# Fitting a minibinder to a response regulator domain

How can a binder cover a greasy patch that has charges along its rim? Nonpolar side chains need a close fit, while carboxylates need water or a polar partner. This site, on a response regulatory domain-containing protein from Sorangium cellulosum, poses both problems to a 66-residue minibinder.

Target: MIFVVEDDRGVSEALVEVLLDEGYQVMTAGNGAEALARLREAPTPALIVLDLMMPVMDGYAFRAEQLRTPAIADVPVIVLTAGAAPRATELGHVDILKKPIDLIALLDAVGRYV

Starting binder: MSEEERRRRRIRREARREFRRIMRRMRRLRERARANGGLSPEEVEIYRELRRFLLDLFLFLTSFPQ

A model of the two together, with the target as the first chain:
């Protein structure tokens, strides 16, 4: 199961569609706070696809909380970013994909973890 | 909301619909390939063209607002 955390509905729907077509199960959240709430109630995902720029709770804040939460701290993360990530050291060890997202690069990155 | 903003939203919605259409067509071709032990040369060319268009649409749809 892949967990997609992305606030832009168009981006989220495109990600979900390609991942479902590849045969993955997918869950979504529109911000970091919703994502954390769902992770408390759902089985641990094999991978999180995480947008850094979101309202309410951004991807940096989500990642910080993930790292402090033993049950989910080791779940691999692919980060989506629109540009420079000056706070990249706060993310720890993650894969980073730049928007606009190359579909082949996305599927290659996802395949490394699932 | 401005006329320009409305037009951009309509274009994005149409692109999402087209993206889903292309995904479905490509899935049907893959199903056909399994059933028939492969695709004809013509079907292969159709699949490659659909894939090319899909890649362009995905880039468009995953752009941060422009």
């Amino acid at each position: 199961m892949i967990f997609v955390v992305e606030d832009d509905r168009g981006v989220s729907e495109a990600l979900v569609e390609v991942l479902l077509d590849e045969g993955y199960q997918v869950m979504t959240a529109g911000n970091g706070a919703e994502a954390l709430a769902r992770l408390r109630e759902a089985p641990t995902p094999a991978l999180i696809v995480l947008d850094l720029m979101m309202p309410v709770m951004d991807g940096y804040a989500f990642r910080a909380e993930q790292l402090r939460t033993p049950a989910i701290a080791d779940v691999p993360v692919i980060v989506l970013t629109a540009g420079a990530a000056p706070r990249a050291t706060e993310l720890g060890h993650v894969d980073i994909l730049k928007k606009p997202i190359d579909l082949i690069a996305l599927l290659d990155a996802v395949g490394r973890y699932v | 909301m401005s006329e320009e903003e409305r037009r951009r939203r309509r274009i994005r919605r149409e692109a999402r619909r087209e993206f889903r259409r292309i995904m479905r067509r490509m899935r049907r071709l893959r199903e056909r390939a399994r059933a028939n032990g492969g695709l004809s040369p013509e079907e292969v060319e159709i699949y490659r063209e659909l894939r090319r268009f899909l890649l362009d649409l995905f880039l468009f749809l995953t752009s941060f607002p422009q």

All structures and binding effects here are computed estimates that would need experimental confirmation. Each design mutates the working design, the best so far, and is compared with it.

## The central patch and the binder's tail

Is binding predicted to be better with Arg20→Asn, Leu55→Val and Phe58→Met? Binder Arg20 lies against target Glu17. On the binder's second helix, Leu55 touches target Leu103 and Ile104, while Phe58 covers the central patch of Ala14, Val18, Ile101, Leu103 and Leu106.

Result: No, worse. No reliable pose emerges. Smaller side chains may underfill the patch.

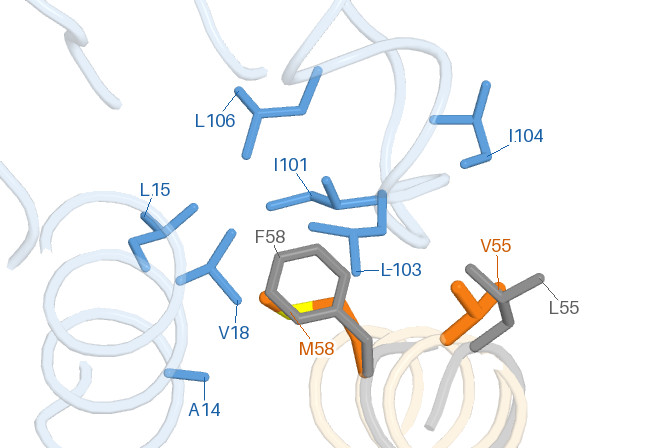
Phe58→Met and Leu55→Val near target Val18, Leu103 and Ile104, with old side chains gray, new ones orange and target residues blue. Only one of the repeated predictions is pictured each time, with dashes for its possible hydrogen bonds; the text goes by what most predictions agree on, which may be fewer bonds.

Do Arg12→His and Phe58→Ile make the modelled association less stable? Arg12, on the binder's first helix, forms a salt bridge with target Asp8, and Phe58 covers the patch.

Result: Yes, less stable. The binder's position becomes uncertain. Histidine is short and mostly neutral, and isoleucine lacks a broad ring, so either could be responsible.

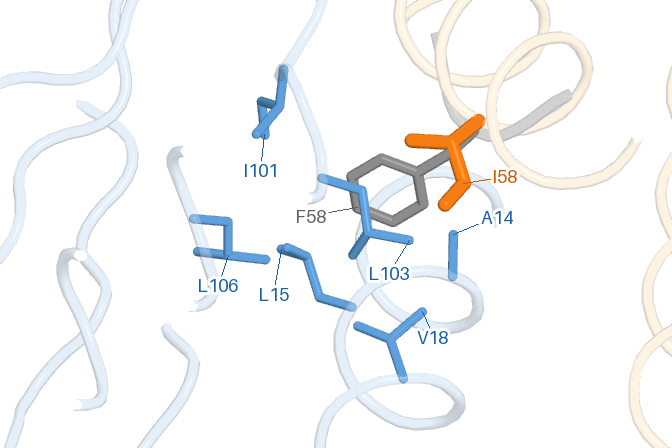
Phe58→Ile, laid onto the earlier pose, near target Ala14, Val18 and Leu103.

Does Phe64→Pro damage predicted binding? Phe64, in the binder's tail after the second helix, has no lasting target contact.

Result: It doesn't; binding improves, and this becomes the working design. Pro64 rests on target Ala82 and Lys99, and binder Leu54 gains target Leu103. Proline's rigid backbone may steady the tail against these loops.

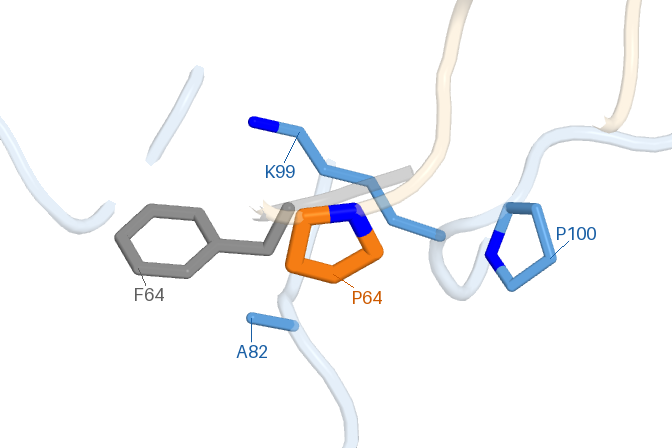
Phe64→Pro beside target Ala82, Lys99 and Pro100.

Is predicted binding better after Arg30→Ser and Phe58→Tyr, or not? Binder Arg30 pairs with target Asp21, and Phe58 now also reaches target Leu15.

Result: Not better; it is far worse. No convincing complex forms. Serine cannot replace the salt bridge, and tyrosine may push a hydroxyl into nonpolar surroundings.

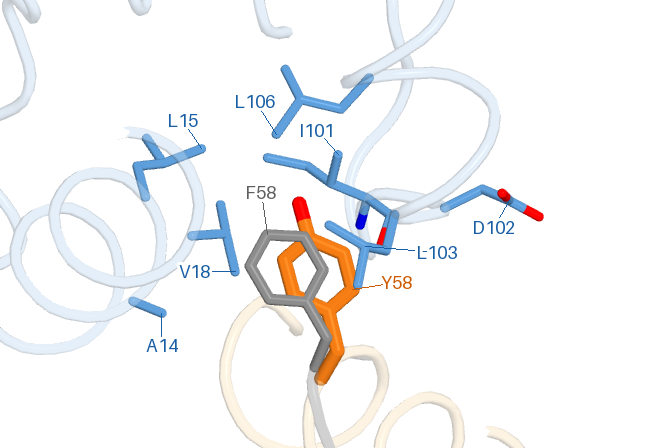
Phe58→Tyr, laid onto the earlier pose, near target Leu15, Ile101 and Leu106.

## The flanks of the patch

Is the binder expected to hold better with Phe19→Tyr and Leu61→Ala? Its Phe19 touches target Val18, and its Leu61 touches target Ala14.

Result: No, much worse. The pose is unresolved. Added polarity on one binder helix and lost bulk on the other may both loosen the packing.

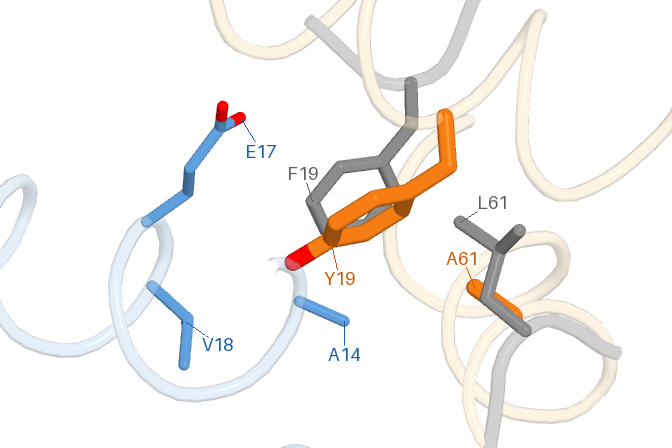
Phe19→Tyr and Leu61→Ala near target Ala14, Glu17 and Val18.

Do Arg51→Phe and Leu59→Tyr destabilize the computed complex? On the binder's second helix, Arg51 only grazes target Ile104, and Leu59 meets target Pro100.

Result: No, it becomes more stable, and both mutations stay. Phe51 settles on Ile104 and Tyr59 on Pro100. Binder Ser63 and Pro64 also reach Pro100, and binder Arg20 gains a salt bridge to target Glu17. Aromatic rings often pack well against proline and aliphatic groups, though neither mutation is tested alone.

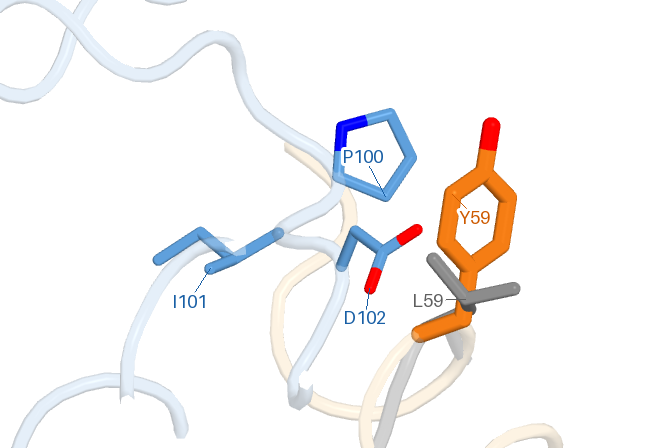
Leu59→Tyr beside target Pro100, Ile101 and Asp102.

Do Arg16→Phe and Arg20→Leu harm modelled binding? These first-helix arginines form salt bridges with target Glu13 and Glu17, respectively.

Result: They don't; binding improves, and the pair is carried forward. Phe16 lies across both glutamates, Leu20 touches Glu17, and binder Leu61 packs against target Ala14. Glutamate has a nonpolar stem, and covering it may be worth more than these particular salt bridges.

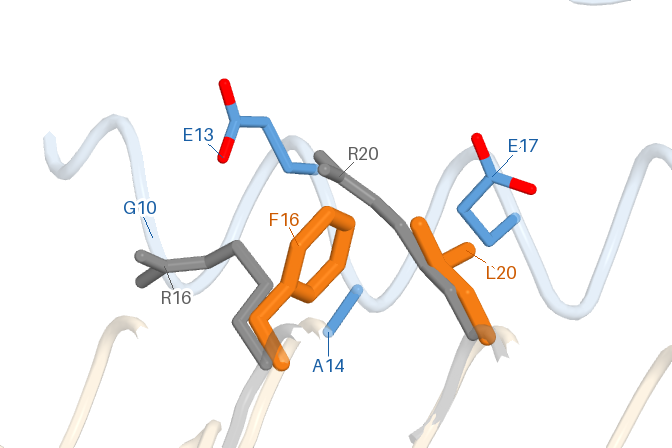
Arg16→Phe and Arg20→Leu near target Glu13, Ala14 and Glu17.

## The Pro100 loop and the acidic rim

After Phe58→Ala and Pro64→Tyr, is computed binding better, or not? Binder Phe58 fills the patch, and Pro64 touches target Ala82, Lys99 and Pro100.

Result: Not better; it is much worse. No dependable placement is found. Alanine probably leaves a cavity, while tyrosine gives up proline's rigidity.

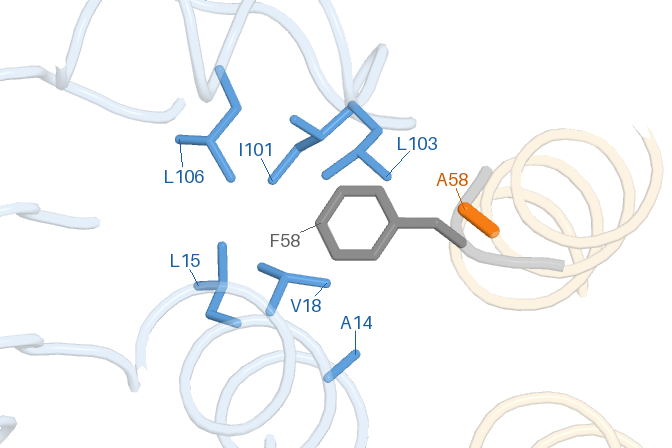
Phe58→Ala, laid onto the earlier pose, near target Val18, Ile101 and Leu103.

Do Arg30→Tyr and Tyr59→Trp give better predicted binding? Binder Arg30 pairs with target Asp21, and Tyr59 rests on target Pro100.

Result: No, far worse. The docking is uncertain. Tyrosine removes the charge facing Asp21, and tryptophan may be too bulky beside the loop.

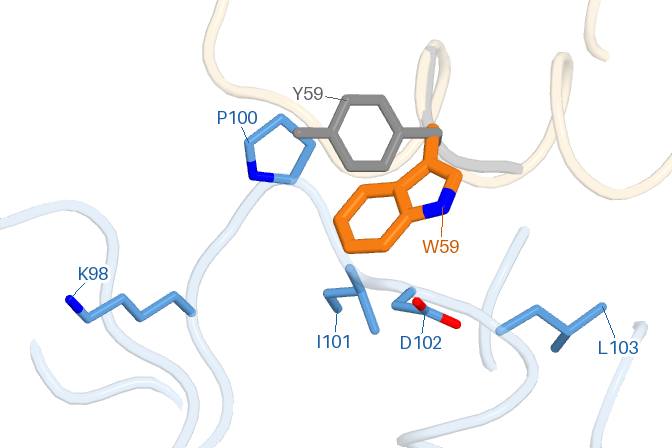
Tyr59→Trp, laid onto the earlier pose, near target Pro100 and Asp102.

Do Phe58→Val and Tyr59→Ser make the predicted association less stable? These binder rings cover the patch and target Pro100, respectively.

Result: Yes, much less stable. Val58 retains only target Leu103, and Ser59 just brushes target Pro100 and Ile101. Binder Phe19 gains target Glu17, but Met23 loses it, and Ser63 and Pro64 leave Pro100. The small replacements apparently cannot span the surface.

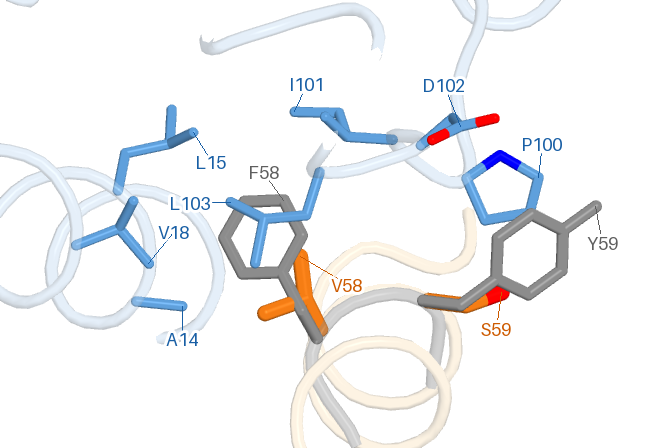
Phe58→Val and Tyr59→Ser near target Pro100, Ile101 and Leu103.

Do Phe16→Trp and Arg30→His damage computed binding? Binder Phe16 covers target Glu13 and Glu17, while Arg30 pairs with target Asp21.

Result: They do; binding suffers greatly. Trp16 touches target Glu13 and Ala14 but not Glu17, His30 makes no persistent contact, and binder Leu61 loses Ala14. The lost salt bridge, crowding by the larger ring, or both may explain it.

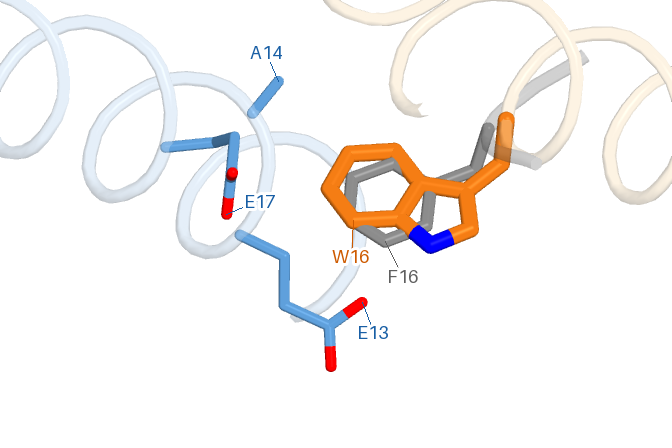
Phe16→Trp beside target Glu13, Ala14 and Glu17.

Is modelled binding better after Leu55→Tyr and Phe58→Asp, or not? Binder Leu55 touches target Leu103 and Ile104, next to Phe58 in the patch.

Result: Not better; it is far worse. No trustworthy pose appears. Burying a carboxylate among hydrocarbons is costly, and tyrosine may fit poorly too.

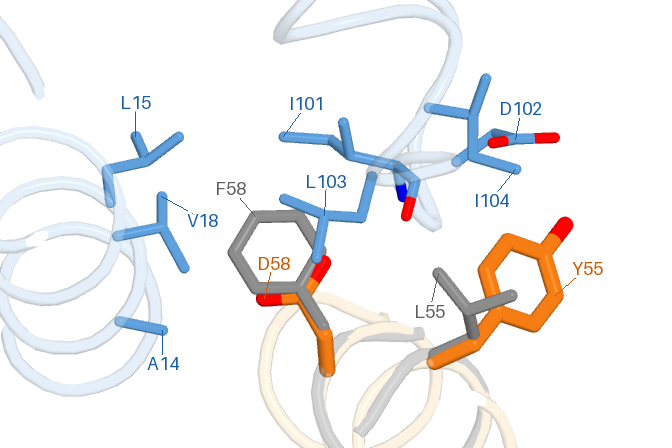
Phe58→Asp and Leu55→Tyr, laid onto the earlier pose, near target Val18, Leu103 and Ile104.

## Along the binder's helices

Is the target predicted to be bound better with Leu61→Ile and Ser63→Ala? Binder Leu61 touches target Ala14, and Ser63 touches target Pro100.

Result: Yes, better, so the working design takes both. Ile61 meets target Gly10, and Ala63 stays on Pro100. Binder Phe16 gains Ala14, while Thr62 loses target Val11. Isoleucine may suit the space over glycine, and a methyl group may suit proline better than a hydroxyl does.

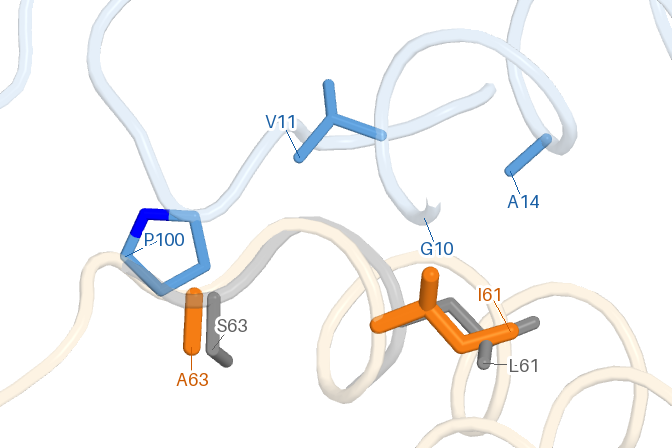
Leu61→Ile and Ser63→Ala near target Gly10, Ala14 and Pro100.

Do Arg27→Gln and Phe58→Tyr make the computed association less stable? Binder Arg27 forms a salt bridge with target Asp21, and Phe58 occupies the patch.

Result: Yes, far less stable. Gln27 holds no regular contact. Tyr58 stays in the patch but loses target Leu15 and Leu106, and binder Leu54 loses target Leu103. The hydroxyl may prevent deep seating, although the missing charge could also matter.

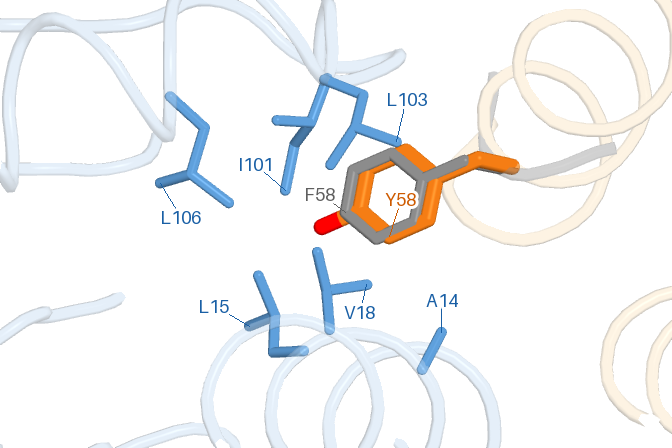
Phe58→Tyr among target Leu15, Val18, Leu103 and Leu106.

Do Arg30→Tyr and Thr62→Trp harm predicted binding? Binder Arg30 pairs with target Asp21, while Thr62 touches target Ile101 and hydrogen-bonds to its backbone.

Result: They do; binding suffers badly. The binder cannot be placed with confidence. Both polar interactions are probably lost, and tryptophan may overfill threonine's niche.

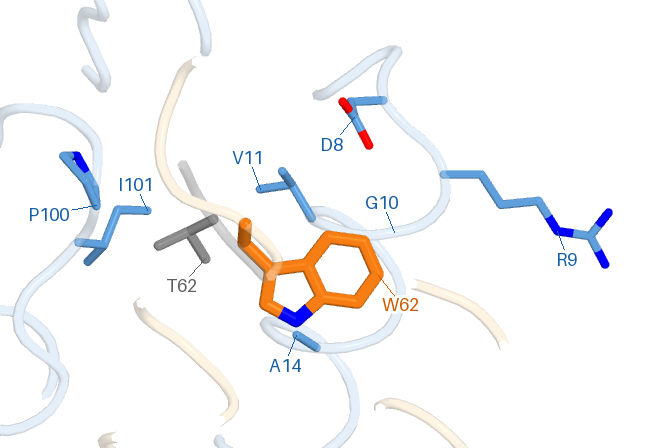
Thr62→Trp, laid onto the earlier pose, near target Val11, Pro100 and Ile101.

Is expected binding better after Glu4→Tyr, Arg9→His and Phe53→Ile, or not? None of these residues on the binder's helices keeps contact with the target.

Result: Better, yes, and all three are kept. The replacements also stay off the target, although binder Thr62 regains target Val11. The contacts offer no clear explanation.

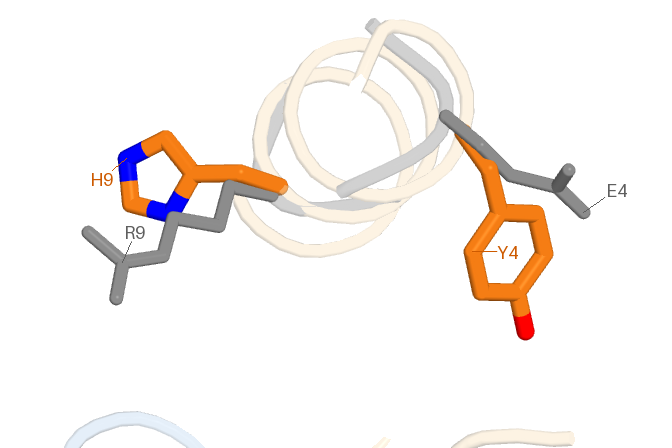
Glu4→Tyr and Arg9→His, with no target residue close enough to draw.

## The whole interface

This last design is the best overall, with a confidently modelled interface and far better predicted binding than the start.

Final binder: MSEYERRRHRIRREAFREFLRIMRRMRRLRERARANGGLSPEEVEIYRELFRILLDLFYFITAPPQ

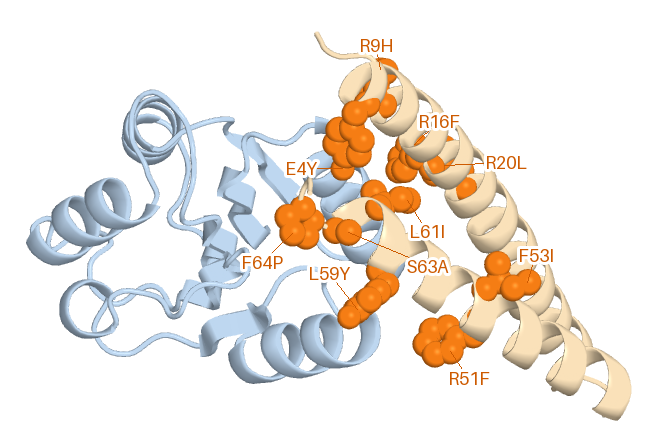
The final complex, with the target pale blue, the binder pale orange and side chains that differ from the start as orange spheres.

What does this target want? The predictions favor phenylalanine at binder position 58, in the central patch, flanked by nonpolar Phe19, Phe51, Leu54 and Leu55. Every design with a smaller, charged or hydroxyl-bearing residue at 58 fares worse, though each carries other mutations too.

Along the target's Pro100 loop, they favor binder Tyr59, small Ala63 and rigid Pro64, with Thr62 supplying a backbone hydrogen bond. Only the proline's benefit is shown in isolation. Nearby, binder Ile61 accompanies a predicted gain.

The acidic rim calls for two treatments. The models favor nonpolar Phe16 and Leu20 against target Glu13 and Glu17, but retain binder Arg12 at target Asp8, and Arg27 and Arg30 at target Asp21. They argue against removing those arginines, shrinking the nonpolar core or adding polarity to it, and placing tryptophan at binder positions 16, 59 or 62.